Changing a nanobody against a Rieske domain, mutant by mutant

The target was a Rieske domain-containing protein from Pelagophyceae: MIFLGLTLLLAKGSSALAARSDIPRRSCAAAAAFVATKAQGATVQATDRKGAPVVASQWESAHNNGRTDLVAGLDGEPYILLTDDTGKLTEYALRAECTHLGCLVGPWDSARNRFVCPCHGSEYDRTGKVLRGPAPQSLKLAKVEVDDNDFVSLSTWIEPDFRV

The starting nanobody, numbered sequentially along its chain, was: QVQLQESGGGLVQAGGSLRLSCAASGSISGALKKGWYRQAPGKQRELVAAIRIFGTTEYANSVKGRFTISRDNAANTVYLQMNSLKPEDTAVYYCNVYTLYRGRSGQEYWGQGTQVTVSS

Here is the predicted structure of the unmutated complex.
């Protein structure tokens, strides 16, 4: 496709286009998105349904019976927070998006020992590993970090998947 | 920070049993995965058995039905019960614990290993 002198992105004939030489690298977003990711990818402070920061010790106390709850996490999407057998937040969170067709996965069902997707009945264990289709894959992981102020953050999972 | 010490290895005749223990110097109940690897002379270290944070287990095909991994979270200990041992099971057995570390990739902790020798 040709844009005649399309000043707008079109740029000095750079086949690379609009993302010109003076903006050296690339679609700016790509380059500029090096924002302090520090190669960690995205990190976001988890927030509750009211948009308030999630405080780890308070959350753990409120969920001391092993119940799970949703928080807003990476990309503003819902993530499941949960505890280990000692009542502490796990080092991972689960993207609540079912891997079949994107329905919101339900809360931990302690009687079944499963997360169950209400749309088509996909089942996952407490690590989000898929146990029963139609979902083709396990729930996406996020890393859980707790800062010095006791606030919970979620980060892109770059570690090996411990469920395989 | 966490140190792992294996015990329970030794010499045993084929068909016999051994129970390996791995004691951790601190809490490992929240670790994502705990496991046993083995390495025979001249071979690469291979996974034998693993137990994940909520108890799901996994085994190498060569040991399924003969070996059982278990844990005691209160005792910070991981076990490997090895039954129907074969000469091919002769190796150094290593305990491994995988957990995340803040600001870094996942942290693996390894023990020093315990020798298992199965005589025919």
């Amino acid at each position: 496709m040709i844009f005649l002198g399309l000043t707008l992105l079109l740029a000095k004939g750079s086949s690379a286009l609009a993302a010109r030489s003076d903006i050296p690298r690339r679609s700016c977003a790509a380059a500029a998105a090096f924002v302090a990711t520090k190669a960690q990818g995205a990190t976001v402070q988890a927030t509750d349904r009211k948009g308030a920061p999630v405080v780890a010790s308070q959350w753990e106390s409120a969920h001391n019976n092993g119940r799970t709850d949703l928080v807003a996490g990476l990309d503003g999407e819902p993530y499941i927070l949960l505890t280990d057998d000692t009542g502490k937040l796990t080092e991972y969170a689960l993207r609540a998006e079912c891997t079949h067709l994107g329905c919101l996965v339900g809360p931990w069902d302690s009687a079944r020992n499963r997360f169950v997707c209400p749309c088509h009945g996909s089942e996952y264990d407490r690590t989000g590993k898929v146990l029963r289709g139609p979902a083709p894959q396990s729930l996406k992981l996020a890393k859980v970090e707790v800062d010095d102020n006791d606030f919970v953050s979620l980060s892109t999972w770059i570690e090996p998947d411990f469920r395989v | 920070q966490v140190q792992l010490q294996e015990s329970g290895g030794g010499l045993v005749q084929a068909g016999g049993s051994l129970r390996l223990s791995c004691a951790a110097s601190g809490s490992i109940s929240g670790a994502l995965k705990k496991g046993w690897y083995r390495q025979a002379p001249g071979k690469q270290r291979e996974l034998v058995a693993a137990i994940r944070i909520f108890g799901t287990t996994e085994y190498a095909n060569s040991v399924k039905g003969r070996f059982t991994i278990s844990r005691d979270n209160a005792a910070n200990t991981v076990y490997l019960q090895m039954n129907s041992l074969k000469p091919e099971d002769t190796a150094v057995y290593y305990c491994n614990v995988y957990t995340l570390y803040r600001g870094r990739s996942g942290q693996e902790y390894w023990g020093q290993g315990t020798q298992v020798t199965v005589s025919s």

All structures and outcomes here are computed predictions, and none was confirmed by experiment.

1. With L32F/Y98V, predicted binding came out far weaker than for the starting design, which served as the reference. The binder's Leu32, in CDR1, had rested against the target's Tyr92, Trp157 and Phe162, and its CDR3 residue Tyr98 also leaned on Phe162. The mutant could not be placed reliably. Adding bulk on one side of this aromatic patch while removing a ring on the other may have spoiled the fit.

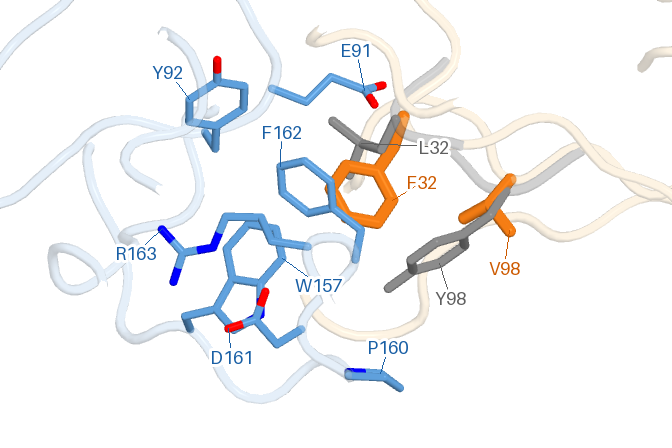
L32F/Y98V is overlaid on the reference pose near the target's Tyr92, Trp157 and Phe162, with old side chains gray, new ones orange and target residues blue. These views use one predicted model apiece and draw its polar contacts as dashes; only those that persist from model to model count as bonds in the text.

2. I53K/R104W sharply weakened predicted affinity, leaving no dependable pose. The binder's Ile53, in CDR2, had grazed the target's Asp84, Asp85, Thr90, Thr127 and Phe162, while Arg104 in CDR3 brushed Lys143 and Glu159. Lysine might seem suited to the nearby aspartates, and such light contacts did not explain the loss.

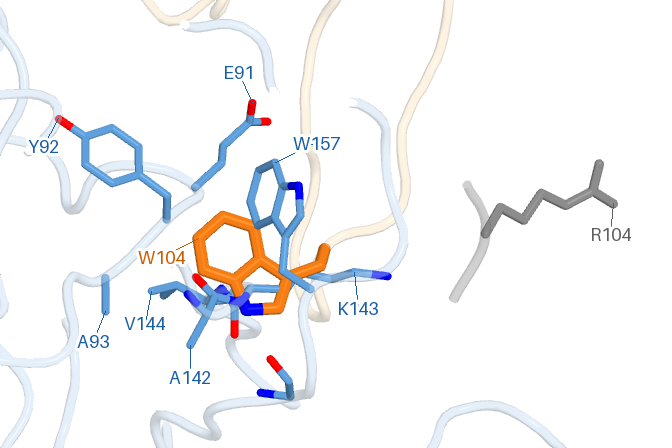
R104W is overlaid on the reference pose near the target's Glu91, Lys143 and Trp157.

3. For G30R/L32N, modelled affinity fell far below the reference, and the pose became uncertain. Gly30 in the binder's CDR1 had only skimmed the target's Asp84 and Glu91. Arginine offered them an opposite charge but may have lacked room, while polar Asn32 was probably a poor substitute for leucine among aromatic rings.

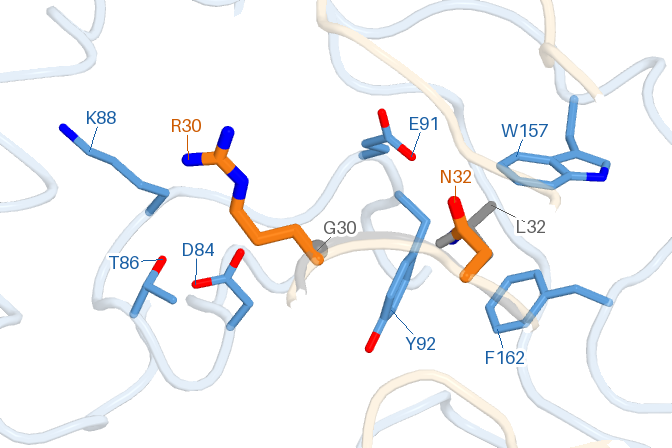
G30R/L32N is overlaid on the reference pose near the target's Asp84, Glu91, Tyr92 and Phe162.

4. The binder with G30D/Y98W was a much weaker predicted hit, with no convincing placement. Aspartate at binder position 30 could have been repelled by the target's Asp84 and Glu91, although arginine there had also been part of a large loss. Giving up glycine, or enlarging the binder's ring against the target's Phe162, may have mattered more than charge.

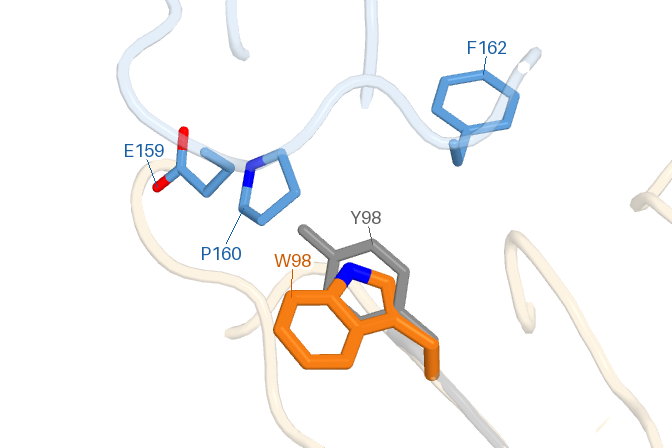
Y98W is overlaid on the reference pose beside the target's Glu159, Pro160 and Phe162.

5. Once K34L/F54T was introduced, the binder was expected to hold the target far more loosely, and its position was unresolved. Lys34 in CDR1 had made no lasting contact, but Phe54 in CDR2 had nestled among the target's Leu82, Asp84, Thr90, Arg126 and Thr127. Threonine probably could not cover that surface, though an indirect effect of replacing Lys34 remained possible.

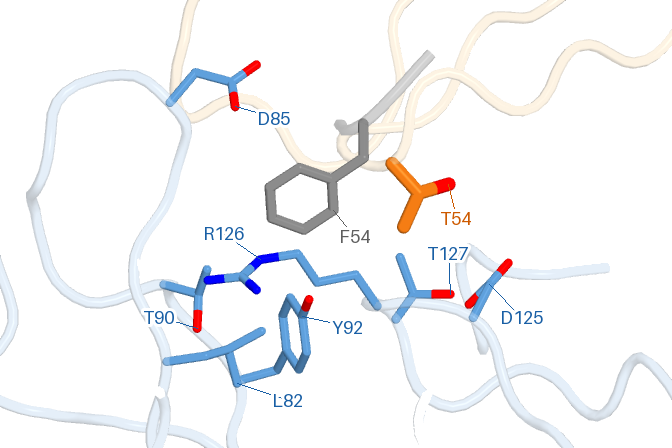
F54T is overlaid on the reference pose near the target's Leu82, Thr90, Arg126 and Thr127.

6. With R52L/G106A, predicted binding came out stronger, and this mutant became the reference. The binder's Arg52, in CDR2, had hydrogen-bonded to the backbone of the target's Arg163, but it also sat close to the positive charge of Lys129. Leucine gave up both the bond and the like-charge pairing, lightly touching Phe162 and Arg163. In CDR3, Ala106 packed against the target's Glu159, which glycine had only brushed. Relief of repulsion and the added methyl group could each have helped.

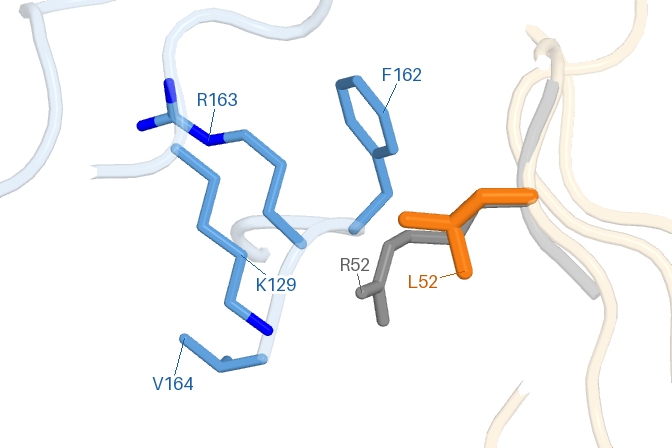
R52L is shown beside the target's Lys129, Phe162, Arg163 and Val164.

7. F54D/Y98W greatly reduced predicted affinity and yielded no trustworthy pose. The binder's Phe54 had lain against a surface that included the target's Asp84 and Asp85, an unpromising place for a small acid. In this reference, the binder's Tyr98 both packed against the target's Phe162 and hydrogen-bonded to the backbone of Pro160. Tryptophan lacks tyrosine's hydroxyl, so either change could have been costly.

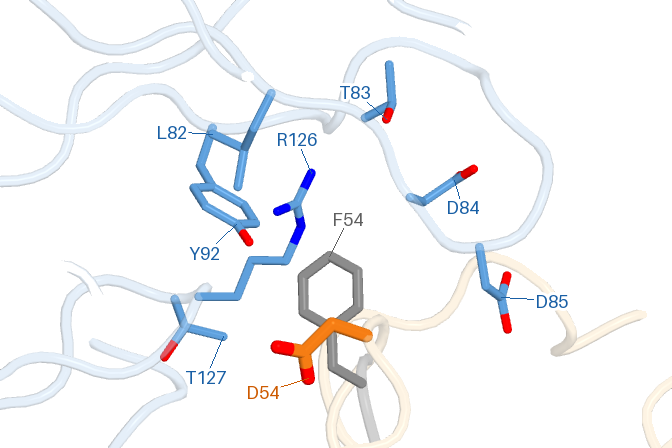
F54D is shown near the target's Leu82, Asp84, Asp85 and Arg126.

8. For L32F/R102N, computed affinity dropped far below the reference, again without a reliable pose. Arg102 in the binder's CDR3 was by then only grazing the target's Glu145, whereas Leu32 still sat against Tyr92, Trp157 and Phe162. This second loss involving Phe32 suggested that a rigid ring fitted poorly there, although the change was never tested alone.

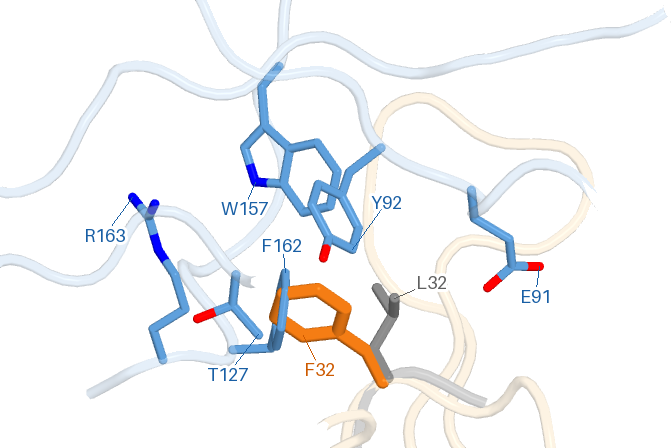
L32F is overlaid on the reference pose near the target's Tyr92, Trp157 and Phe162.

9. The binder with K33M/G103W was a far weaker predicted hit. Lys33 in CDR1 had hydrogen-bonded to the backbone of the target's Val164, and Gly103 in CDR3 had skimmed the strand bearing Lys143 and Glu145. Neither replacement made steady contact. The binder shifted, parting its Leu32 from the target's Trp157 and breaking the salt bridge from framework Arg71 to the target's Asp85. The missing amine or the bulky tryptophan may have unseated it.

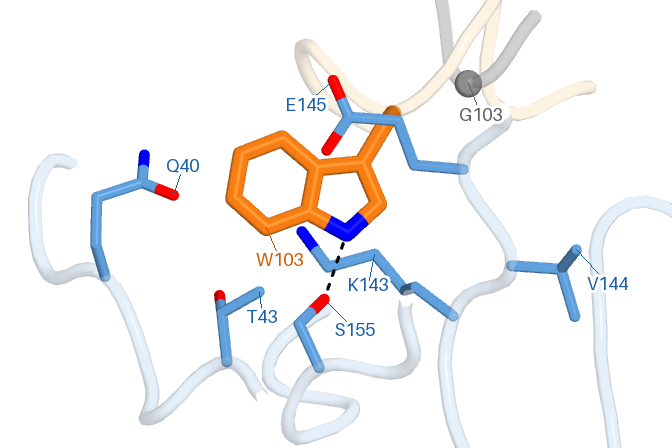
G103W is shown near the target's Lys143, Val144 and Glu145.

10. Once K33I/G103N was in place, the binder was predicted to bind far more loosely, and it could not be positioned with confidence. Isoleucine, like methionine, has no side-chain group able to hydrogen-bond to the target's Val164. Seeing another large loss with a much smaller residue at binder position 103 cast suspicion on the removal of Lys33, without clearing Asn103.

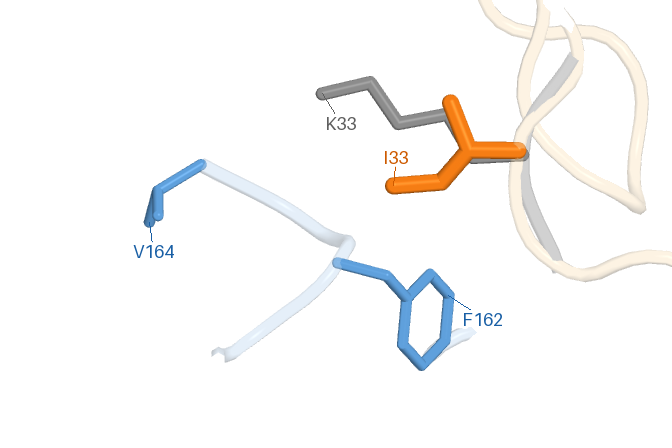
K33I is overlaid on the reference pose beside the target's Phe162 and Val164.

11. With L100I/G103S, predicted binding came out about equal to the reference, and the changes were not kept. Ile100 in the binder's CDR3 reproduced leucine's backbone hydrogen bond to the target's Glu91 and its packing against Glu91, Lys143, Trp157 and Glu159. Ser103 made no persistent contact. Position 100 apparently accepted either aliphatic shape, and position 103 did not strictly need glycine.

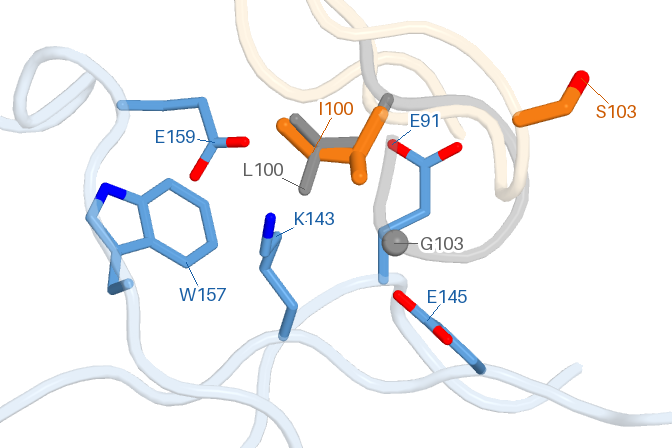
L100I/G103S is shown with the target's Glu91, Lys143, Glu145, Trp157 and Glu159.

12. E58S/S105G improved predicted affinity, and this mutant took over as the reference. In the binder's CDR2, Glu58 had brushed the target's Val164, while Ser58 brushed Lys129. In CDR3, Gly105 kept serine's light touch on Glu159 and also grazed Lys143. The larger differences lay elsewhere. The binder's Lys33 now packed against the target's Phe162, and Leu52 against Thr127 and Lys129, while Leu32 left Trp157 and Phe54 left Leu82 and Asp85. The smaller side chains may have let the binder settle differently, but neither could be credited alone.

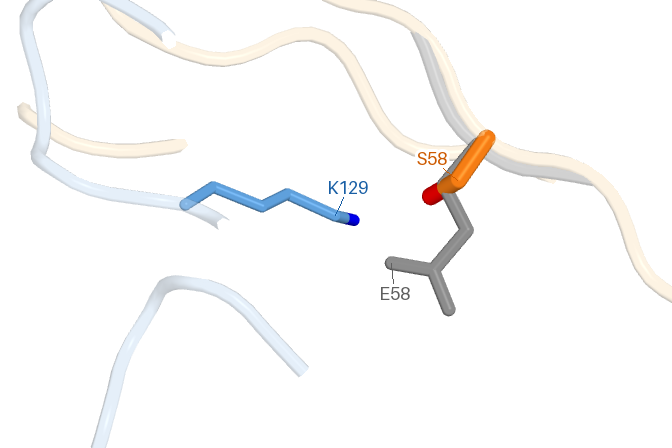
E58S is shown beside the target's Lys129, with the old binder overlaid on the new pose.

13. For T56D/S58D, modelled affinity was greatly diminished. Thr56 in the binder's CDR2 had hydrogen-bonded to the target's Asp125, and aspartate replaced that bond with a meeting of negative charges. The binder's Asp58 did form a salt bridge with the target's Lys129, but Leu52 lost its packing against Lys129, Phe162 and Arg163. The repulsion and lost packing probably outweighed both that bridge and new CDR3 contacts with the target's Glu159 and Val144.

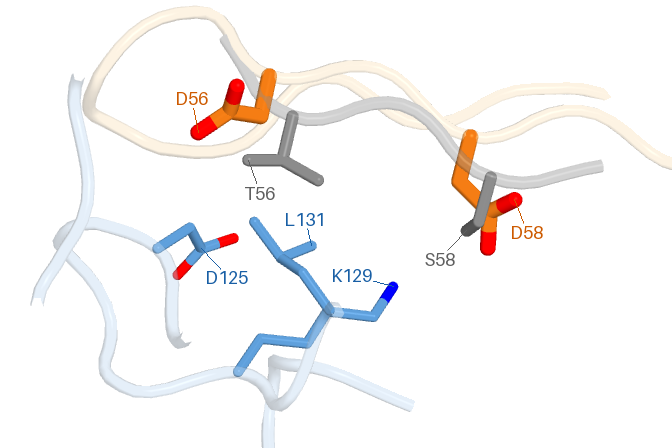
T56D/S58D is shown with the target's Asp125, Lys129 and Leu131.

14. The binder with L52N/Y98W was a weaker predicted hit than the reference. Its Leu52 had packed against the target's Thr127, Lys129, Phe162 and Arg163, whereas Asn52 merely grazed Asp125 and Thr127. Trp98 spread across the target's Trp157, Glu159 and Phe162 but lost tyrosine's hydrogen bond to Pro160. The bonds from the binder's Thr56 to Asp125 and Ala106 to Glu159 also disappeared. Tryptophan could thus be accommodated, but its broader contact apparently did not repay these losses.

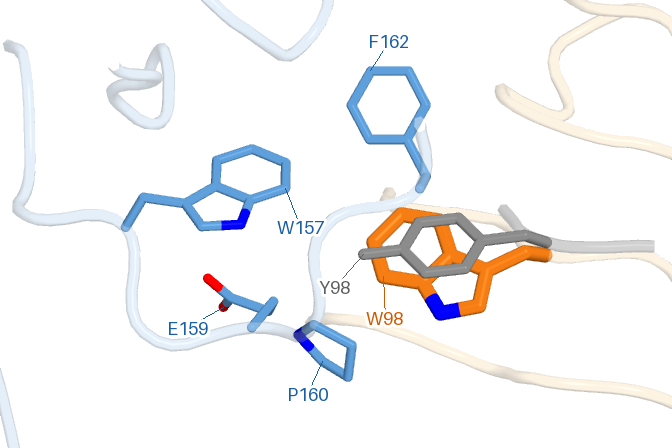
Y98W is shown against the target's Trp157, Glu159, Pro160 and Phe162.

15. Once K33E/G105L was introduced, the binder was expected to bind far more loosely, and no credible pose emerged. Its Lys33 had been lying against the target's Phe162, a contact that shorter, oppositely charged glutamate might not preserve. Leucine also added bulk where Gly105 had passed close to the target's Lys143 and Glu159. Either could have disturbed the fit.

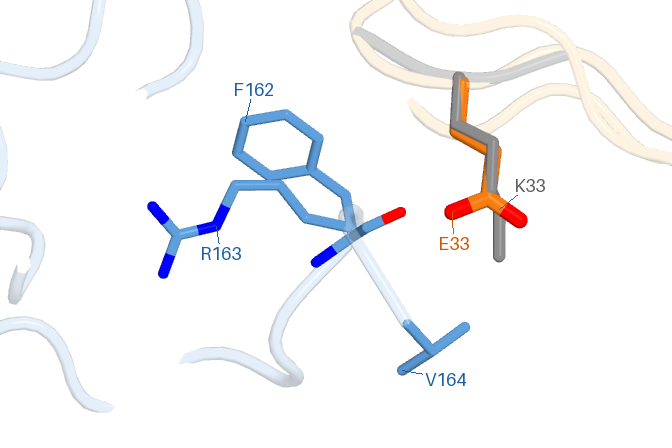
K33E is overlaid on the reference pose near the target's Phe162, Arg163 and Val164.

16. With L32M/F54V, predicted binding came out far weaker. The binder's Met32 retained leucine's contacts with the target's Tyr92 and Phe162 and added Glu91. Val54 reached Arg126 and Thr127 but gave up phenylalanine's contacts with Asp84 and Thr90. Elsewhere, the binder's Leu52 slipped off Thr127, while Arg102 gained a backbone hydrogen bond to Glu91. The missing ring seemed the likelier cause, though methionine's flexibility might also have carried a cost.

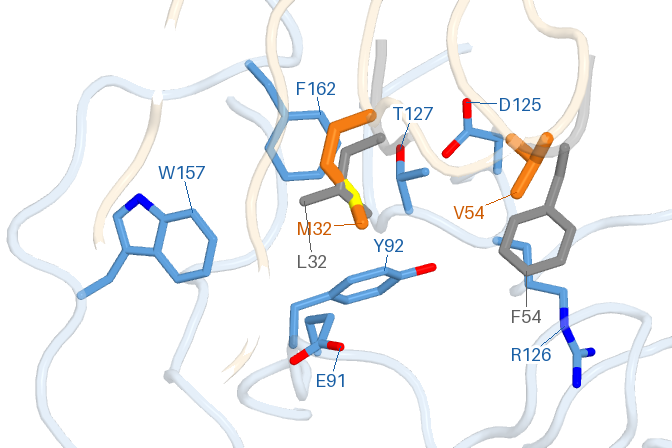
L32M/F54V is shown with the target's Glu91, Tyr92, Arg126, Thr127 and Phe162.

17. L32I/F54W severely weakened predicted affinity and left the binder's placement uncertain. Isoleucine branches closer to the backbone than leucine, which may have altered the fit against the target's Tyr92 and Phe162. Tryptophan may have been too large for the space by the target's Asp84, Thr90 and Arg126. Even staying within the same chemical classes was not enough for this pair.

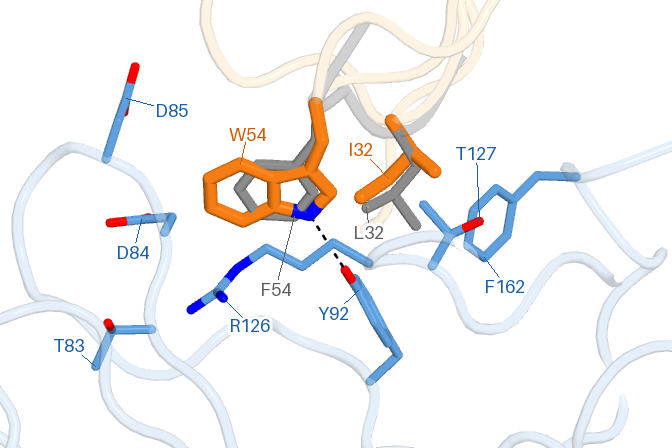
L32I/F54W is overlaid on the reference pose near the target's Asp84, Tyr92, Arg126 and Phe162.

The best design was mutant 12, which carried R52L/E58S/S105G/G106A. It had a confidently modelled interface and was predicted to bind far better than the starting nanobody.

Its sequence was: QVQLQESGGGLVQAGGSLRLSCAASGSISGALKKGWYRQAPGKQRELVAAILIFGTTSYANSVKGRFTISRDNAANTVYLQMNSLKPEDTAVYYCNVYTLYRGRGAQEYWGQGTQVTVSS

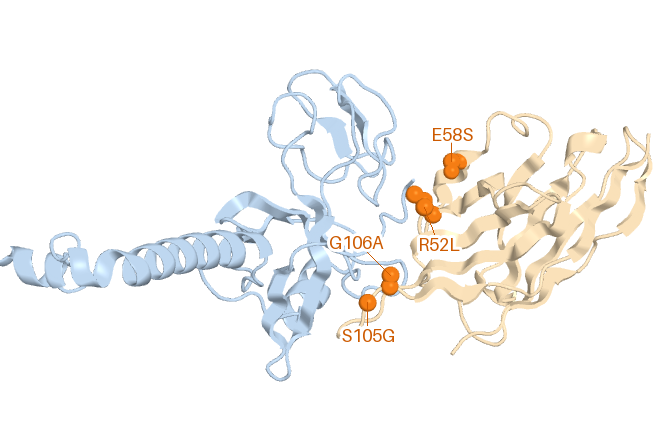
The final complex is shown with the target pale blue, the binder pale orange and the side chains that differ from the start as orange spheres.

For this target, the predictions favored surrounding its Phe162 with the binder's Leu32, Lys33, Leu52 and Tyr98. Leucine at 32 also met the target's Tyr92, lysine at 33 supplied a long chain to pack with, uncharged leucine at 52 lay against Lys129 and Arg163, and tyrosine at 98 added a hydrogen bond to Pro160. On the neighboring target loops, the favored binder residues were phenylalanine at 54, against Asp84, Thr90 and Arg126, and threonine at 56, bonded to Asp125.

Binder position 100 suited leucine or isoleucine against the target's Glu91 and Trp157, and small side chains were favored at 58, 105 and 106. The binder's Arg102 completed the interface by hydrogen-bonding to the backbone of the target's Leu89 and Thr90, along with framework Leu47 against Val164.

The predictions argued against placing a positive charge at binder position 52 near the target's Lys129, or an acid at 56 near Asp125. Every mutant that replaced the binder's Gly30, Leu32, Lys33, Phe54 or Tyr98 also fared worse. Since all changes came in pairs, these preferences remained inferences, but they pointed toward preserving the packing core and trimming bulk and charge around it.